Client: How does a binder grip a mostly helical surface where greasy and aromatic side chains sit among charged and polar ones? The target is a bacterial stress-response A/B barrel domain-containing protein, and the binder is a nanobody, numbered sequentially rather than by an antibody scheme.

Target sequence: MSHHLVQILLPLFDNQHEPLPGELHEQVKAKLTHEFGGVTAYVQAPAEGRWKDAGDETRDEMVMYEAVVDELDPAWWAQYRIVLMSHFQQKDIMVRALPILRL

Starting nanobody: QVQLVESGGGLVQAGGSLRLSCAASGSISPYAFMGWYRQAPGKQRELVAAIHFAGSTYYADSVKGRFTLSRDNAKNTVYLQMNSLKPEDTAVYYCNVLERRIYWGQGTQVTVSS

Co-folded model of the target and the binder:
């Protein structure tokens, strides 16, 4: 049985720097908790870095969500990514799965 | 187990209207996204509209103001009201449920003539 840590990085602000509705983030937490038994949310801490295309907003503009997935379905996650891109008004979002050993 | 059956497609003149229905068999999670996708010949399937159990609806920019998505929970049915149809809306329309698993309908053809 393969276990994965799935990470999703989502903005707090739209592309005009207006706050996105908090409901969007609550929906992500609720769905991941329901489908996978839990979710961890990390407010993106300020870090040294640069995004060439979006300008570097290194403060609390992003939230990383993590879920542990027992049986990864890439098609399911690709579909969910499409929905998230639409909801968060993004042309691209980071969704990645890292193999893990679950003890 | 969810099976989805679309209906309501057809041939219509530009400027006309159609209403698509998607009836689901079985229970749908309140955490599901339900919605409509479309695929034109030679193109990739694209999201048209989606609704979350919390009541939020989302529309592709190309259909905003013309299409309305609604849900009848008692009938386990999602509707897409399509107004002011354009030839560019011609496609096979698919109902989708994103729950624990992905469920797709068989598709219904919509053809808009000029």
């Amino acid at each position: 049985m393969s276990h994965h840590l799935v990470q999703i990085l989502l903005p707090l602000f739209d592309n005009q720097h207006e706050p996105l509705p908090g409901e969007l983030h609550e929906q992500v937490k609720a769905k991941l908790t329901h489908e996978f038994g839990g979710v961890t949310a990390y407010v993106q801490a300020p870090a040294e870095g640069r995004w060439k295309d979006a300008g570097d907003e290194t403060r609390d503009e992003m939230v990383m969500y993590e879920a542990v997935v027992d049986e990864l379905d890439p098609a399911w996650w690709a579909q969910y990514r499409i929905v998230l891109m639409s909801h968060f008004q993004q042309k691209d979002i980071m969704v990645r799965a890292l193999p893990i050993l679950r003890l | 187990q969810v099976q989805l059956v679309e209906s309501g497609g057809g041939l219509v003149q530009a400027g006309g209207s159609l209403r698509l229905s998607c009836a689901a068999s079985g229970s749908i999670s309140p955490y599901a996204f339900m919605g409509w996708y479309r695929q034109a010949p030679g193109k990739q399937r694209e999201l048209v509209a989606a609704i979350h159990f919390a009541g939020s609806t989302y529309y592709a920019d190309s259909v905003k103001g013309r299409f309305t998505l609604s849900r009848d929970n008692a009938k386990n049915t999602v509707y897409l009201q399509m107004n002011s149809l354009k030839p560019e809306d011609t496609a096979v329309y698919y109902c989708n449920v994103l729950e624990r698993r992905i469920y797709w309908g068989q598709g219904t053809q919509v053809t808009v003539s000029s």

Consultant: It has to cover the nonpolar parts while giving buried polar groups a partner. All structures and binding effects here are predicted, not measured.

Client: The first trial pairs Phe33 to Trp with Ile102 to Asp. In CDR1, Phe33 lies against target Lys31, Tyr80, Val83 and His87; in CDR3, Ile102 meets target Ala75, Trp76 and Gln79.

Consultant: Predicted affinity falls sharply, and the binder cannot be placed reliably. A larger ring may crowd its neighbours, or a carboxylate may suit a largely nonpolar patch poorly; the trial cannot separate these.

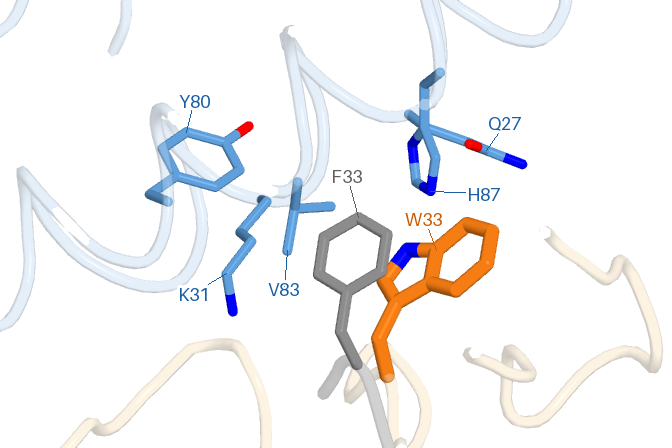
Phe33 to Trp, overlaid on the earlier pose near target Lys31, Tyr80, Val83 and His87, with the old side chain gray, the new orange and target residues blue. These views use one predicted model apiece and draw its polar contacts as dashes; the text counts only contacts that most of the models share.

Client: What about Glu99 to Trp in CDR3? The glutamate's backbone hydrogen-bonds to target Trp76.

Consultant: The variant comes out far behind in the prediction, with no dependable binding geometry. Perhaps the bulky indole disturbs the loop that presents that backbone.

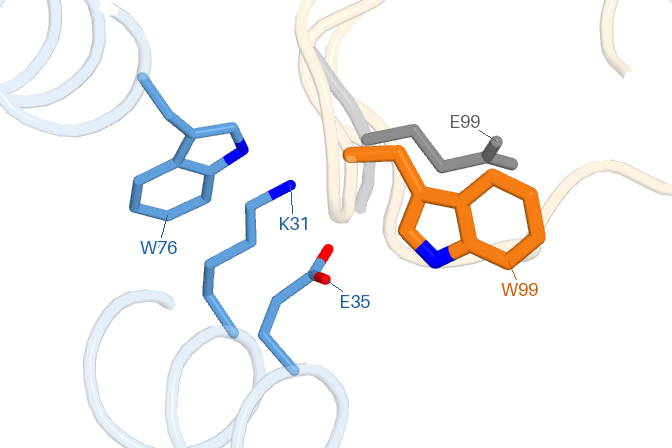
Glu99 to Trp, with target Lys31, Glu35 and Trp76.

Client: And Tyr31 to His in CDR1? The tyrosine rests against target Ala30 and His34, and its backbone hydrogen-bonds to target Lys31.

Consultant: Predicted affinity is essentially unchanged, so the starting design remains the incumbent, the best so far. Histidine keeps those contacts and also leans on Lys31, suggesting that a smaller ring can serve.

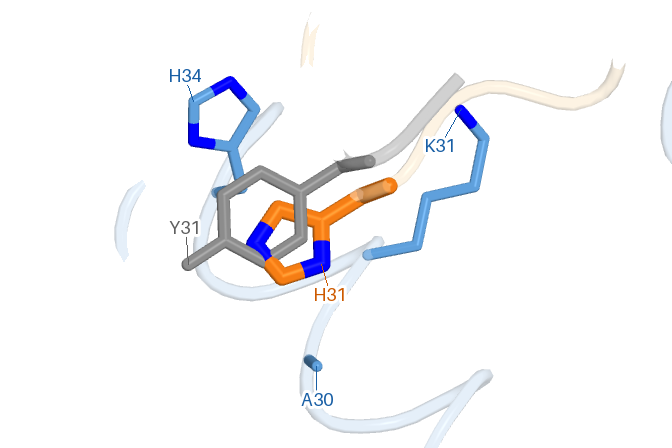
Tyr31 to His, with target Ala30, Lys31 and His34.

Client: Suppose the same ring, beside target Ala30 and His34, changes by Tyr31 to Asn.

Consultant: The modelled interaction gets weaker, and the binder's position is uncertain. A short amide probably lacks the broad face that either ring offers the helix.

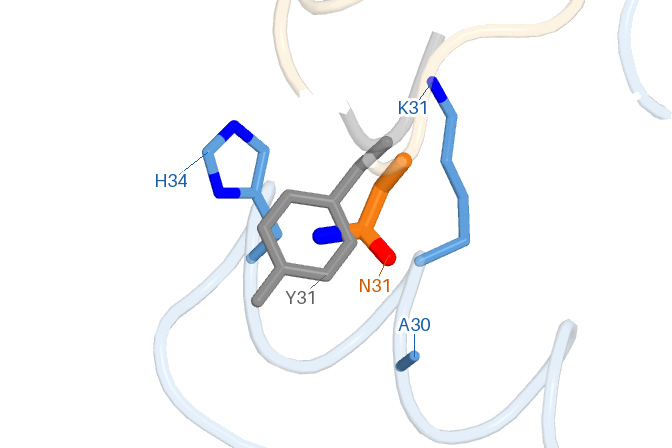
Tyr31 to Asn, with target Ala30, Lys31 and His34.

Client: In CDR2, Ser56 hydrogen-bonds to target Glu23. What does Ser56 to Glu do?

Consultant: It comes out level in the prediction and is not kept. The glutamate loses that bond and only grazes target Leu24. New contacts elsewhere, including binder Leu47 with target Ile82, may compensate.

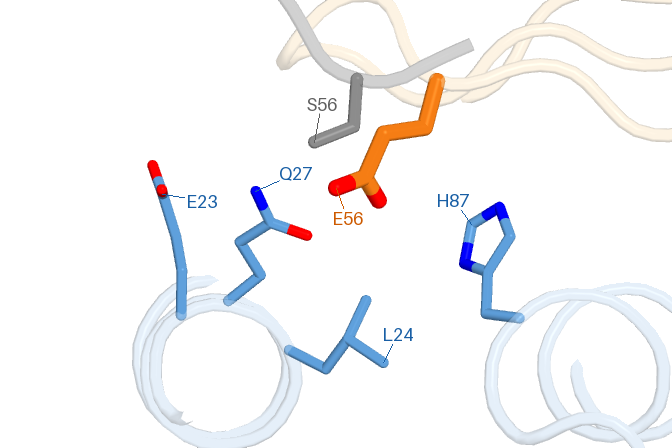
Ser56 to Glu, with target Glu23, Leu24, Gln27 and His87.

Client: Take Tyr31 to Asn with Phe33 to Met. Between them, these rings touch target Ala30, Lys31, His34, Tyr80, Val83 and His87.

Consultant: This is expected to be a weaker binder, and its docking is unresolved. Asn31 alone already lowers predicted affinity, so methionine's own effect is unclear.

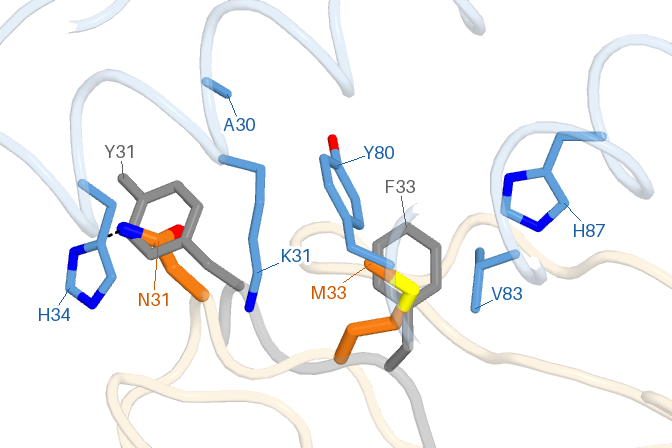
Tyr31 to Asn and Phe33 to Met, with target Ala30, Lys31, His34, Tyr80, Val83 and His87.

Client: How about Ser29 to Ile with Tyr31 to Gly? Both CDR1 residues meet target His34, the serine through a hydrogen bond and the tyrosine through its ring.

Consultant: The pair is predicted to diminish binding greatly, leaving no trustworthy arrangement. A hydroxyl and a ring disappear together, and glycine may loosen the loop, so neither substitution can take the blame alone.

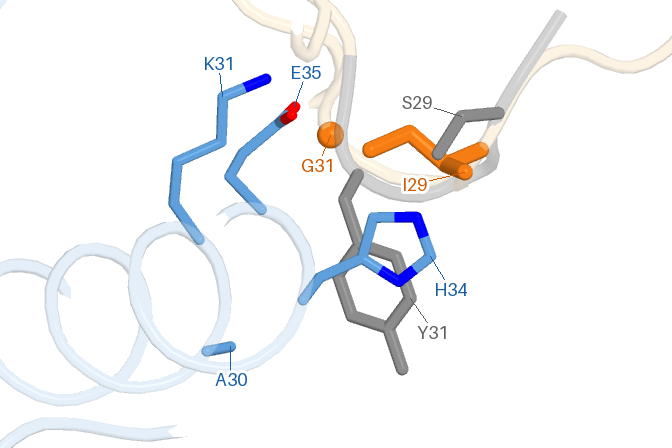
Ser29 to Ile and Tyr31 to Gly, with target Ala30, Lys31, His34 and Glu35.

Client: And Phe33 to Tyr, at the ring touching target Lys31, Tyr80, Val83 and His87?

Consultant: Predicted affinity rises sharply, making this the incumbent. The ring stays against the first three and now hydrogen-bonds to His87, while framework Leu47 gains target Gln79 and Ile82. The hydroxyl plausibly satisfies a polar neighbour without sacrificing nonpolar contact.

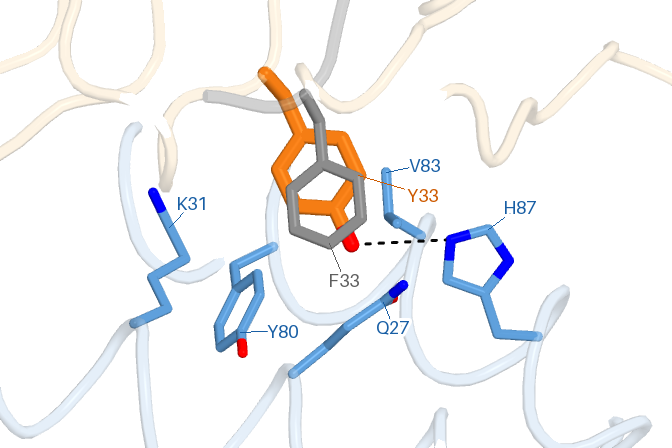
Phe33 to Tyr, with target Gln27, Lys31, Tyr80, Val83 and His87.

Client: From there, what about Tyr33 to Asp, replacing that ring and its bond to target His87?

Consultant: The modelled interaction holds about steady, and Tyr33 stays. Aspartate gives up the ring's contacts but forms a salt bridge with target Lys31, while binder Ser29 gains a hydrogen bond to target Glu35. Charge pairing seems to offer another way to serve this spot.

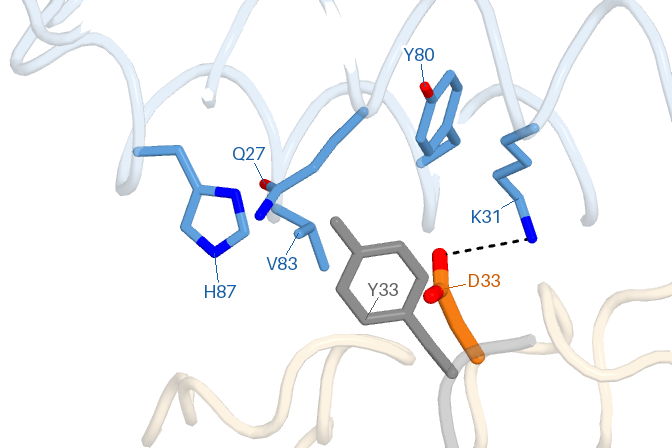
Tyr33 to Asp, with target Gln27, Lys31, Tyr80, Val83 and His87.

Client: Ser29 hydrogen-bonds to target His34. How does Ser29 to Val fare?

Consultant: It is expected to be a much weaker binder. Valine merely brushes His34, and other contacts shift, with binder Arg101 losing a salt bridge to target Glu71. The position probably needs a small hydrogen-bonding group, which valine lacks.

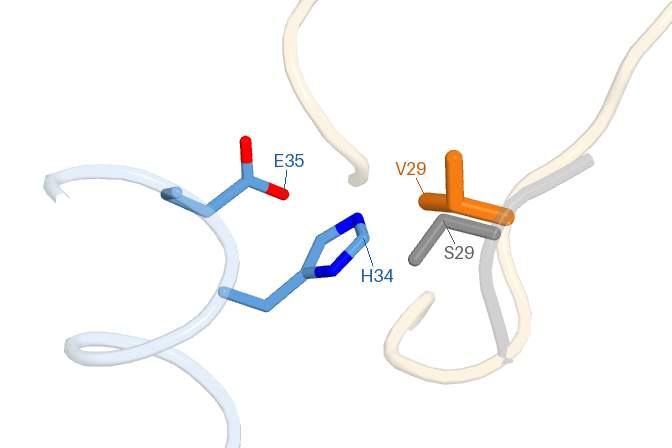
Ser29 to Val, with target His34 and Glu35.

Client: What of Glu99 to Ser, where the backbone bonds to target Trp76?

Consultant: It comes out behind in the prediction. The backbone bond survives, and binder Arg100 gains a salt bridge to target Glu35, but binder Leu47 and Tyr58 lose target Gln79 and Ile82, respectively. These mixed changes give no clear explanation.

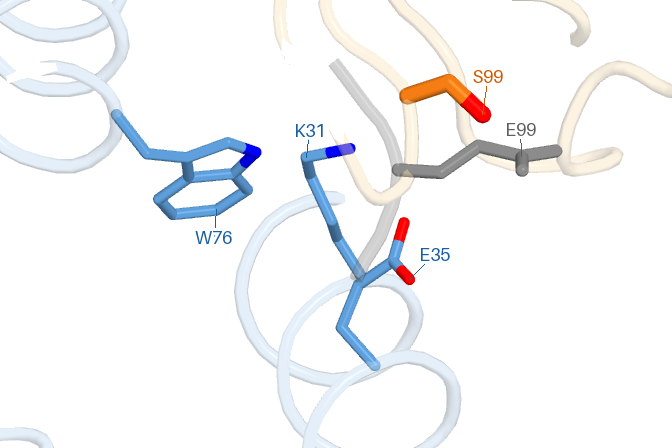
Glu99 to Ser, with target Lys31, Glu35 and Trp76.

Client: Consider Tyr31 to Phe with Ala50 to Ile. Tyr31 now lies along target Ala30, Lys31 and His34, while Ala50 in CDR2 scarcely reaches target Val83.

Consultant: Predicted affinity hardly moves, and neither is kept. Phenylalanine preserves the tyrosine's contacts, suggesting that the hydroxyl is dispensable. Isoleucine settles against Val83, but binder Tyr37 and Leu47 lose packing against target Gln79, possibly cancelling any benefit.

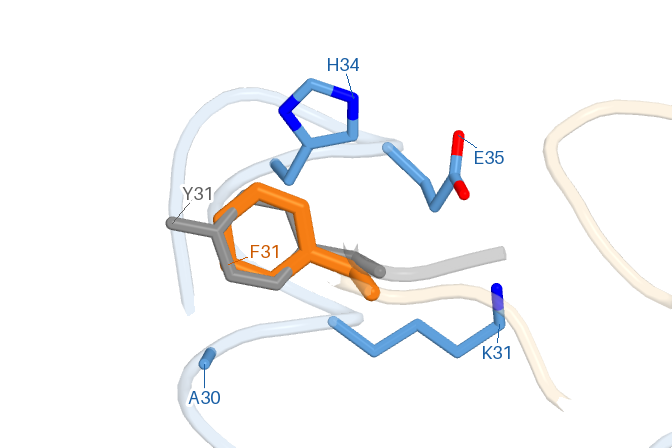
Tyr31 to Phe, with target Ala30, Lys31, His34 and Glu35.

Client: In the incumbent, Ser56 only skims target Gln27 and His87. What about Ser56 to Leu?

Consultant: That is predicted to boost binding, and it becomes the incumbent. Leucine nestles against target Leu24 and His87, probably covering surface that serine is too short to reach. Binder Ser29 also gains a hydrogen bond to target Glu35, and binder Tyr58 reaches target Val83.

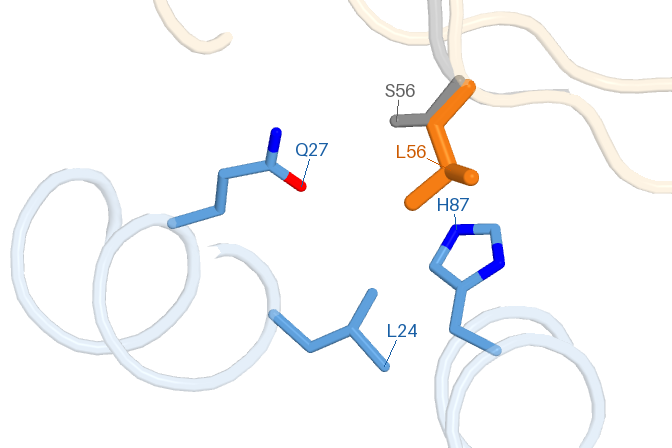
Ser56 to Leu, with target Leu24, Gln27 and His87.

Client: And Leu56 to Ile, at that contact with target Leu24 and His87?

Consultant: Predicted affinity falls. Isoleucine keeps His87 but loses Leu24, and binder Ser29's bond to target Glu35 goes too. The isomers are similarly greasy, so shape is the likely cause: isoleucine branches closer to the backbone.

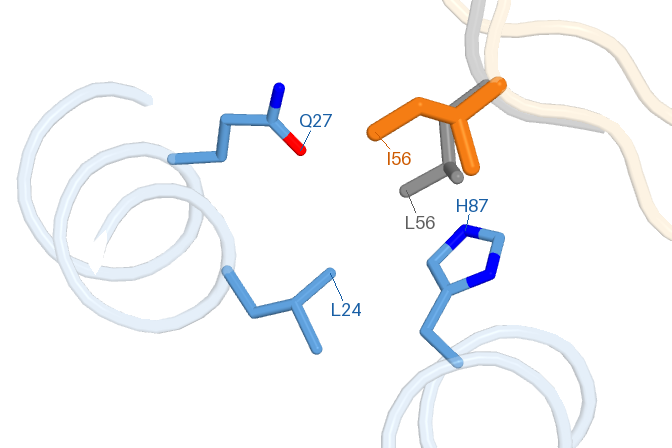
Leu56 to Ile, with target Leu24, Gln27 and His87.

Client: What happens with His52 to Asn plus Glu99 to Ser? His52 in CDR2 sits against target Gln27, and Glu99 has its backbone bond to target Trp76.

Consultant: The modelled interaction gets stronger, and both enter the incumbent. Asn52 hydrogen-bonds to Gln27, Ser99 retains the backbone bond, and binder Arg100 now bonds to the backbone of target His34. Since Ser99 alone lowers predicted affinity in an earlier design, the amide pairing is an attractive explanation. However, Asn52 is never tested alone and the background now includes Leu56, so credit stays with the pair.

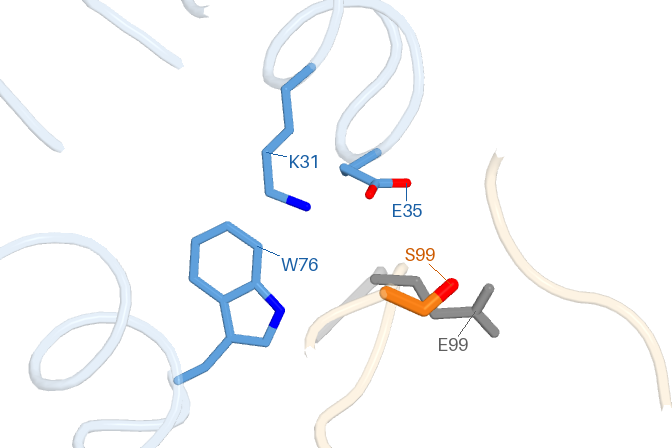
Glu99 to Ser, with target Lys31, Glu35 and Trp76.

Client: How about Ala50 to Asp, where alanine makes only faint contact with target Val83?

Consultant: The variant comes out behind in the prediction. Aspartate presses against Val83 and hydrogen-bonds to target His87, but binder Tyr33 loses its own bond to His87, and binder Ser29 its bond to target His34. The carboxylate may compete with the tyrosine while putting charge against a nonpolar side chain.

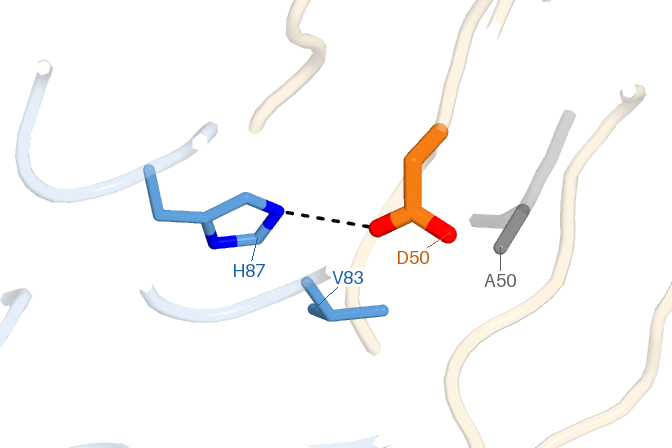
Ala50 to Asp, with target Val83 and His87.

Client: Which design is best overall?

Consultant: The one carrying Phe33 to Tyr, His52 to Asn, Ser56 to Leu and Glu99 to Ser. It is expected to be a much stronger binder than the start, and its interface is modelled with confidence.

Final nanobody: QVQLVESGGGLVQAGGSLRLSCAASGSISPYAYMGWYRQAPGKQRELVAAINFAGLTYYADSVKGRFTLSRDNAKNTVYLQMNSLKPEDTAVYYCNVLSRRIYWGQGTQVTVSS

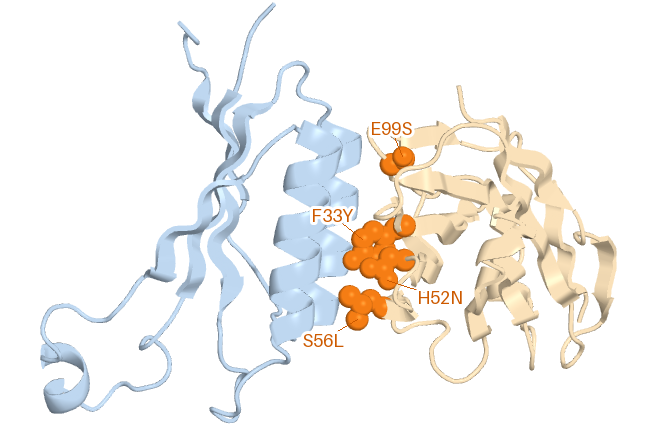
The whole final complex, with the target pale blue, the binder pale orange and side chains differing from the start as orange spheres.

Client: So what does this target want from a binder?

Consultant: In CDR1, the predictions favor a small hydrogen-bonding serine at 29, facing target His34 and Glu35, and a ring at 31, along target Ala30, Lys31 and His34. At 33 they favor tyrosine, which combines packing with a bond to target His87, although aspartate paired with target Lys31 does about as well.

In CDR2, they favor leucine at 56, reaching target Leu24 and His87, and asparagine at 52, facing target Gln27, at least alongside serine at 99. CDR3 holds target Lys31 and Trp76 through the backbones of Leu98 and Ser99. Binder Tyr37, Leu47 and Tyr58 cover the helix from target Gln79 to Ser86, though no trial varies them.

The predictions argue against valine at 29, losing the ring at 31, aspartate at 50, isoleucine at 56, tryptophan at 99, and the combination of tryptophan at 33 with aspartate at 102.